Student: Which surface of the target, a bacterial Nif11 domain-containing protein, does this minibinder cover?

Target: MKSPEDFLERVTDRDSFIAFVEALAAERADAAEIERANPQAYMVDGAHNWKNGEIEGFLWAALRYFEPGPYHRPDSEPGWRMFAEFLWCGKIIE

Starting binder: SKNMTEEERRVERRHLKRRLRKLLRKRRPIIEALAAAGYDSPQTKEDLVRINRKIMYTEIELRELD

Tutor: The binder's first helix runs from target Pro68 and Glu67, past Arg64, Trp60 and Glu94, to a loop bearing Met43, Val44 and Asp45. Its second helix meets that loop and Glu94. All structures and effects here are computed by structure prediction, not measured.

Student: What does K26M/I51L do? Binder Lys26 hydrogen-bonds to the backbone of target Val44, a residue that binder Ile51 grazes.

Tutor: It is predicted to weaken binding. Both replacements only brush the target. Methionine cannot donate that hydrogen bond, a plausible cost, though the mutations are not separated.

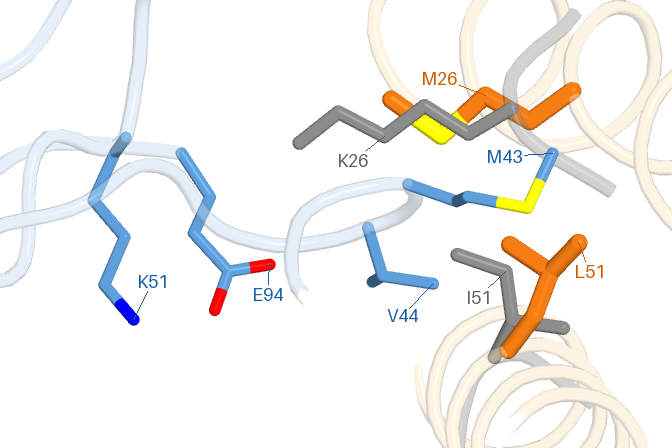
K26M/I51L near target Met43 and Val44, with old side chains gray, new ones orange and target residues blue. Dashes in these pictures mark polar contacts in a single prediction; some don't hold up in repeat predictions, and the text doesn't count them.

Student: And R18I/K26D? It changes that lysine again, plus Arg18, which rests on target Trp60.

Tutor: This mutant is predicted to impair binding. Ile18 still meets Trp60, but Asp26 has no lasting contact, and hydrogen bonds to target Arg64 and Asn52 disappear. Losing lysine's backbone bond may again contribute.

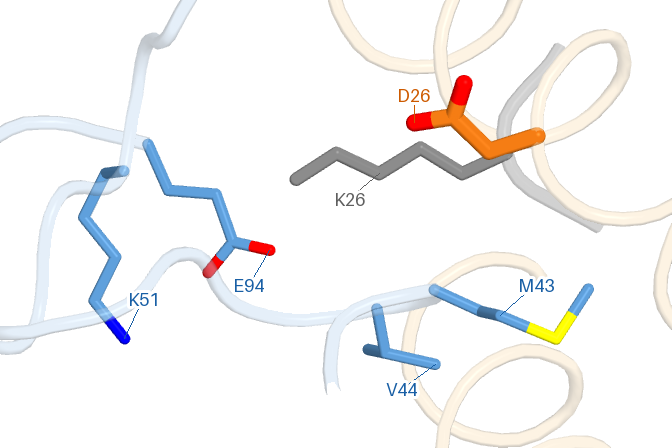
K26D near target Met43 and Val44.

Student: What about H15W/P29M? His15 lies against target Arg64 and hydrogen-bonds to it, while Pro29 touches target Met43.

Tutor: Predicted binding is about unchanged. Trp15 spreads over target Trp60, Ala61, Arg64, Ile93 and Glu94, while Met29 skims Met43. Broader packing may merely offset the lost hydrogen bond.

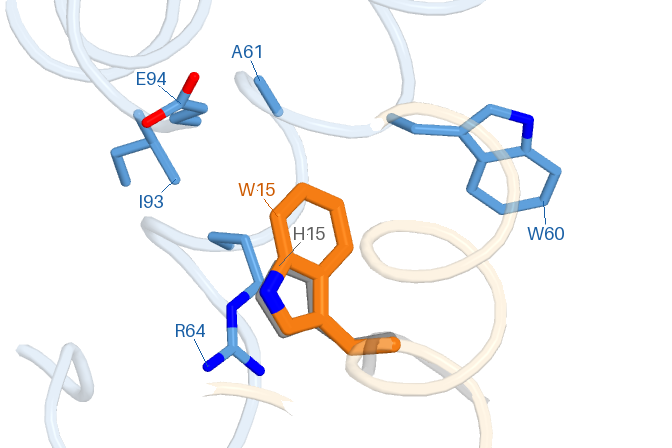
H15W among target Trp60, Ala61, Arg64, Ile93 and Glu94.

Student: H15Q/R18F changes the partners of target Arg64 and Trp60. What follows?

Tutor: Binding is predicted to stay much the same. Gln15 hydrogen-bonds to target Glu67 and the Trp60 backbone, and Phe18 lies against target Glu56, Gly57 and Trp60. These look like comparable substitutes for the old contacts.

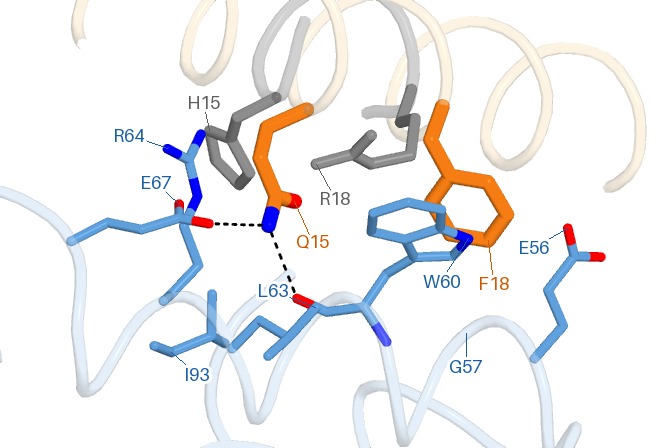
H15Q/R18F with target Glu56, Gly57, Trp60, Arg64 and Glu67.

Student: And H15D alone, replacing the histidine against target Arg64?

Tutor: It is predicted to weaken binding greatly. Asp15 forms a salt bridge with Arg64 but also sits near target Glu67. Repulsion there, and the cost of stripping water from a carboxylate, probably outweigh the bridge.

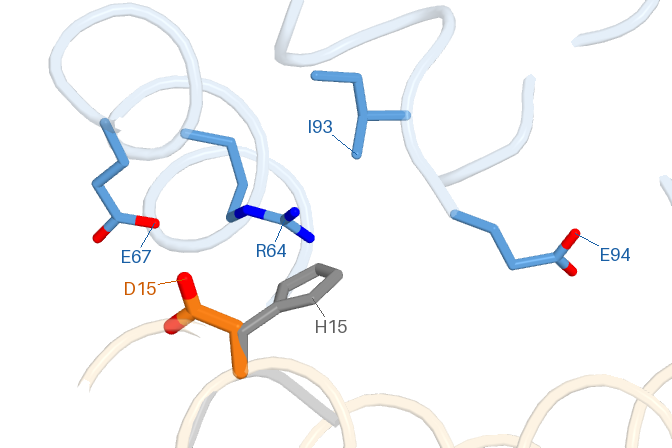
H15D beside target Arg64 and Glu67.

Student: What of K54V? Binder Lys54 touches target Val44 and forms a salt bridge with Glu94, close to the target's own Lys51.

Tutor: This is predicted to impair binding severely. The binder cannot be placed reliably, so its new contacts are unknown. Valine lacks the reach and charge that this site seems to reward.

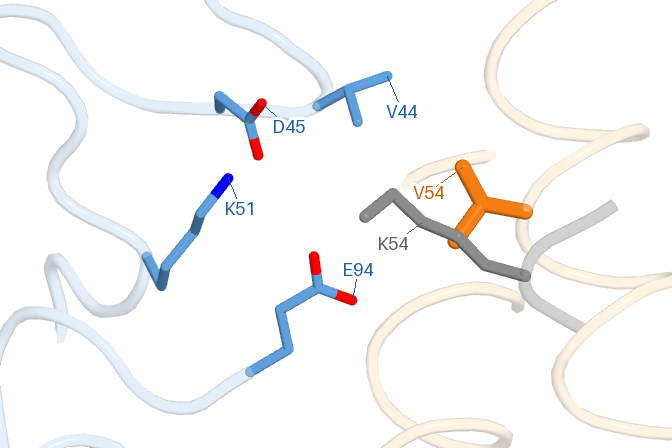
K54V with target Val44, Asp45, Lys51 and Glu94.

Student: How does K26F/I51F fare, where lysine bonds to target Val44 and isoleucine grazes it?

Tutor: The pair is predicted to weaken binding sharply, leaving no trustworthy arrangement to inspect. Phenylalanine cannot supply lysine's hydrogen bond, and two rings might crowd the loop.

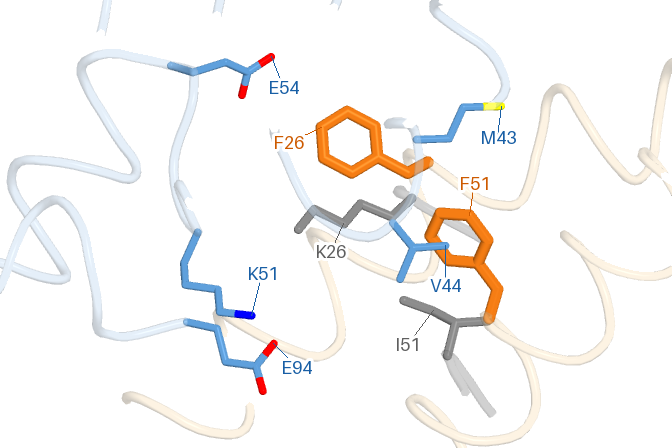
K26F/I51F near target Met43 and Val44.

Student: And R19Y/I51V? Arg19 leans on target Glu94, and Ile51 lightly touches target Val44.

Tutor: Little change in binding is predicted. Tyr19 hydrogen-bonds to Glu94 and Val51 settles against Val44, but binder Lys54 loses its packing against both. The gains and losses may cancel.

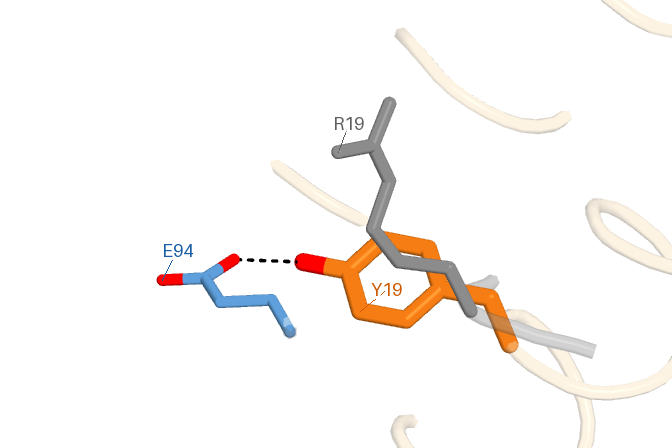
R19Y beside target Glu94.

Student: What happens with H15R/R50L? His15 bonds to target Arg64, while Arg50 contacts target Val44 and pairs with Asp45.

Tutor: Together they are predicted to impair binding greatly, and the modelled complex is too uncertain to read. Arg15 might repel Arg64, and leucine cannot form a salt bridge, but neither can be singled out.

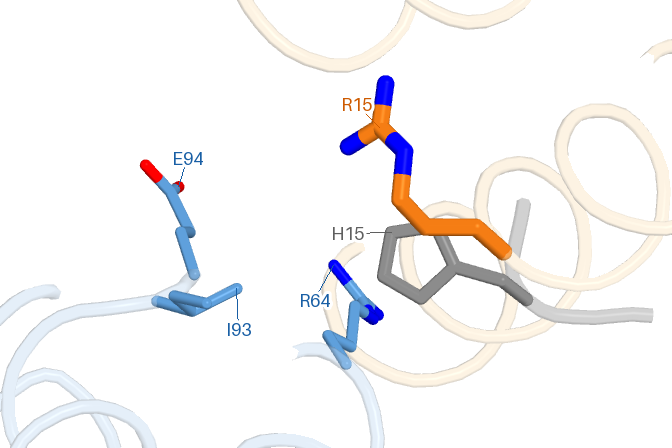
H15R near target Arg64, Ile93 and Glu94.

Student: And E8L/I30A? Glu8 rests on target Pro68, and Ile30 on target Met43.

Tutor: Binding is predicted to weaken drastically, with no dependable placement of the binder. Alanine may cover the hydrophobic Met43 poorly, although E8L could also contribute.

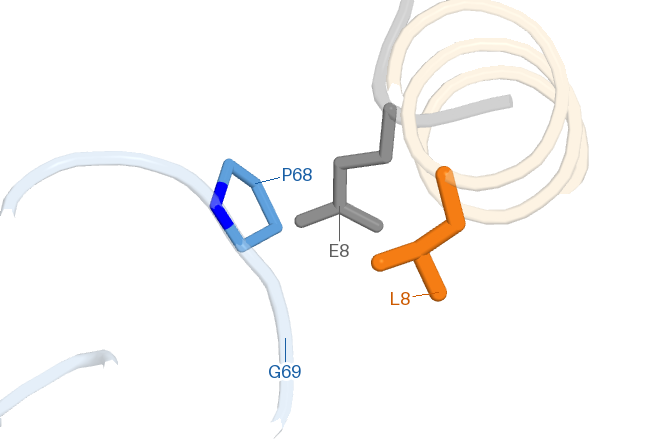
E8L beside target Pro68 and Gly69.

Student: What does K54S do to the lysine spanning target Val44 and Glu94?

Tutor: The swap is predicted to impair binding. Ser54 makes no persistent contact, suggesting that a short polar group cannot replace a long, charged one.

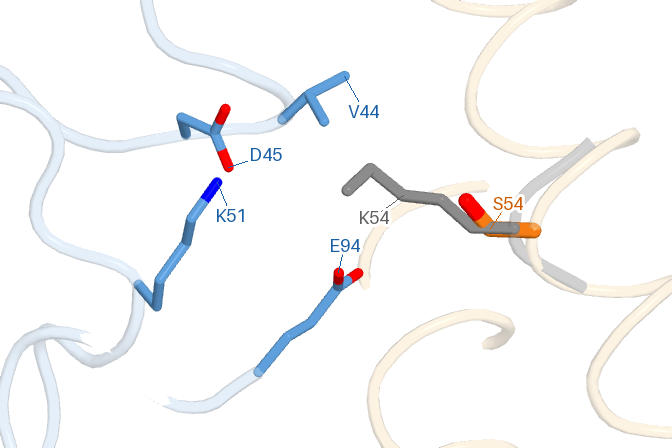
K54S with target Val44, Asp45, Lys51 and Glu94.

Student: How about P29R/T44L? Pro29 touches target Met43, and binder Thr44 has no stable contact.

Tutor: This mutant is predicted to improve binding and replaces the starting design as the baseline. Arg29 only grazes Met43, and Leu44 brushes target Gln40 and Met43. Such light contacts do not explain the gain or show which mutation supplies it.

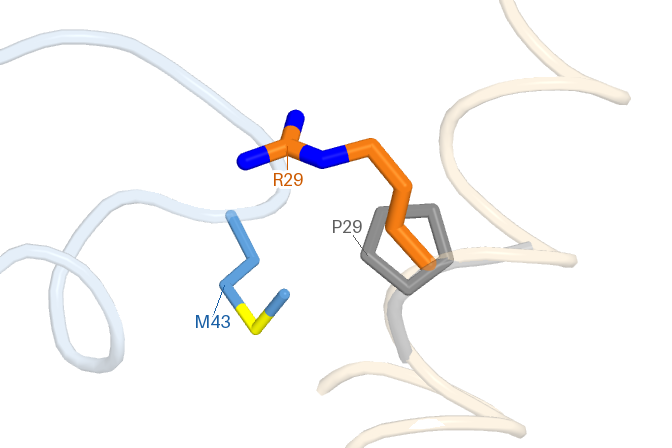
P29R beside target Met43.

Student: From that baseline, what does R18E/K22L do? Arg18 lies on target Trp60, and Lys22 hydrogen-bonds to target Asn52 and the Lys51 backbone.

Tutor: It is predicted to weaken binding. Glu18 keeps the Trp60 contact and adds a hydrogen bond, but Leu22 merely skims target Asn52 and Gly57. Losing lysine's hydrogen bonds may be the larger effect.

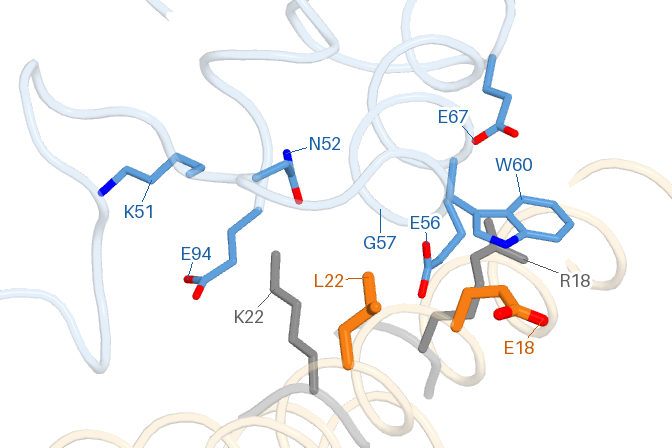
R18E/K22L with target Lys51, Asn52, Gly57 and Trp60.

Student: And D47N, where binder Asp47 sits against target Val44?

Tutor: Binding is predicted to strengthen, so D47N joins the baseline. Asn47 retains Val44 and hydrogen-bonds to the backbone of target Gln40, probably because an amide can donate where a carboxylate cannot. Binder Gln43 also gains contact with Gln40, and binder Lys54 pairs with target Asp45, although the binder loses His15's hydrogen bond and some Lys26 packing.

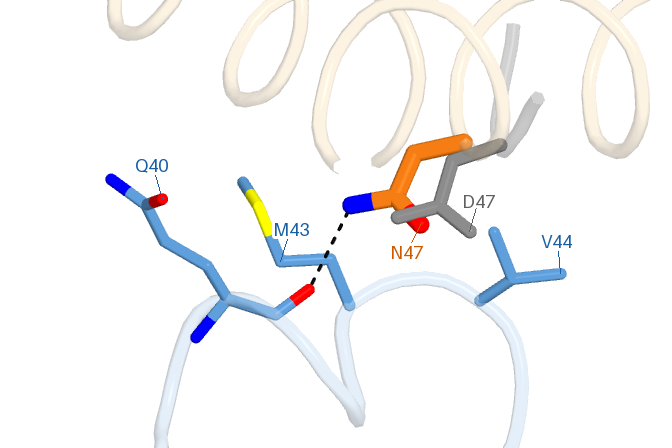
D47N near target Gln40, Met43 and Val44.

Student: What about R50N, given that Arg50 touches target Val44 and pairs with Asp45?

Tutor: Predicted binding holds about level, and the baseline keeps arginine. Asn50 preserves the Val44 contact without the salt bridge, which seems dispensable here, perhaps because binder Lys54 also reaches Asp45.

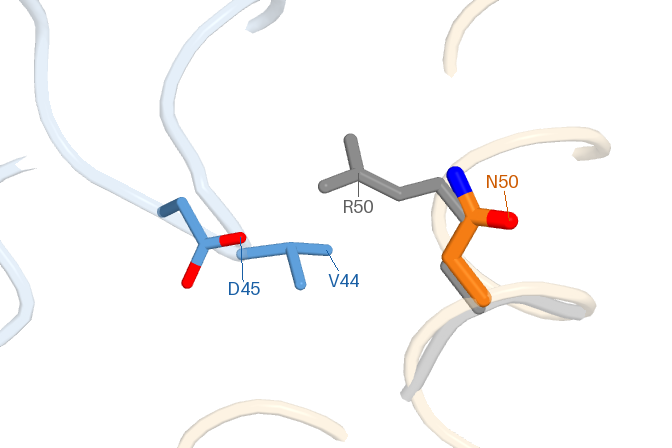
R50N beside target Val44 and Asp45.

Student: And R18M/K54Y? Arg18 covers target Trp60, while Lys54 touches target Val44 and now bridges Asp45 and Glu94.

Tutor: The combination is predicted to impair binding. Met18 stays on Trp60 and Tyr54 on Val44, but the salt bridges vanish, which is the likelier cost.

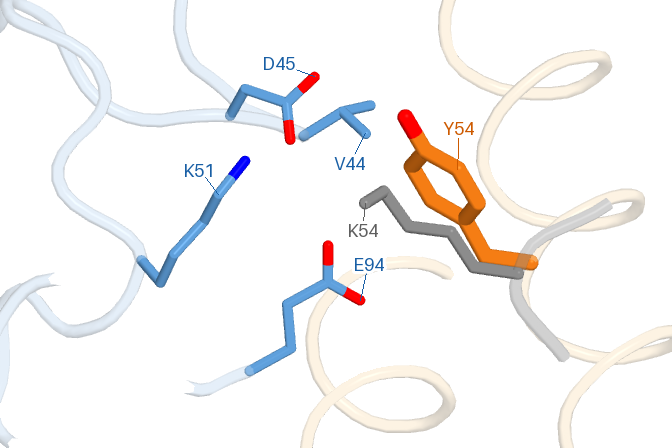
K54Y with target Val44, Asp45, Lys51 and Glu94.

Student: What does E8S do, where Glu8 rests on target Pro68?

Tutor: It is predicted to leave binding about the same, and the baseline keeps Glu8. Ser8 still meets Pro68, so the charge seems unnecessary.

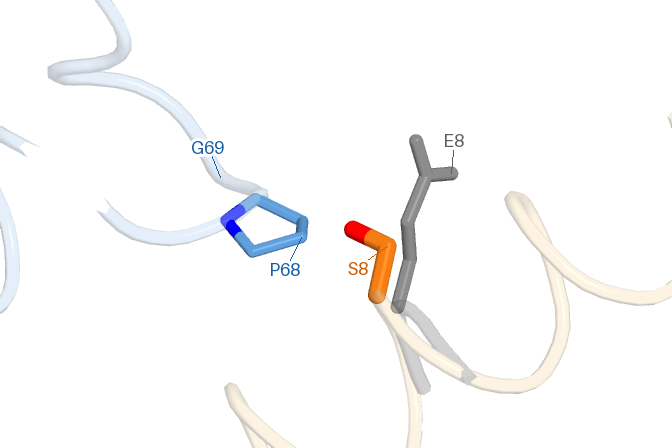
E8S beside target Pro68 and Gly69.

Student: How does Q43E/K54L fare? Binder Gln43 lies against target Gln40 and Ala41, while Lys54 touches target Val44 and pairs with Asp45 and Glu94.

Tutor: It is predicted to weaken binding. Glu43 retains only Gln40, and Leu54 scarcely reaches target Val44. Losing the positive charge is a likely cause that fits every Lys54 replacement, though Q43E may contribute.

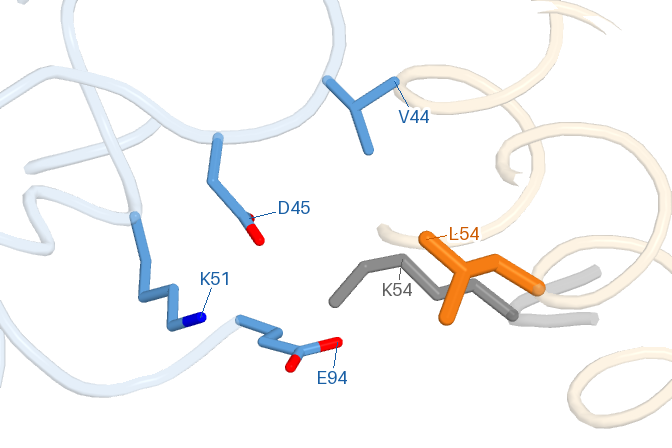
K54L with target Val44, Asp45, Lys51 and Glu94.

Student: Which design is best overall?

Tutor: P29R/T44L/D47N, which is predicted to strengthen binding greatly over the start, with a confidently modelled interface. Its sequence is: SKNMTEEERRVERRHLKRRLRKLLRKRRRIIEALAAAGYDSPQLKENLVRINRKIMYTEIELRELD

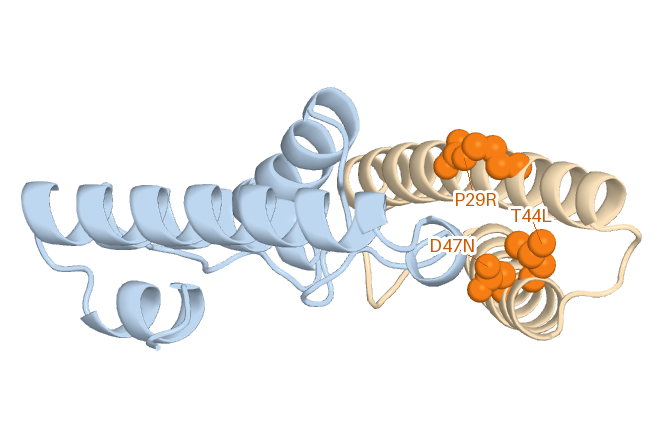
The final complex, with the target pale blue, the binder pale orange and the P29R/T44L/D47N side chains as orange spheres.

Student: What does this target want from a binder?

Tutor: The predictions favor a long, positive side chain at binder position 54, reaching target Asp45 and Glu94, and an amide at 47 for the target's Gln40 backbone. Paired mutations suggest keeping the binder's Arg29 and Leu44, hydrogen-bonding lysines at 22 and 26, and hydrophobic bulk at 30. Binder positions 8, 18, 19 and 50 tolerate some substitutions that preserve packing. The predictions argue against aspartate at 15, near target Glu67, and against uncharged replacements for binder Lys54.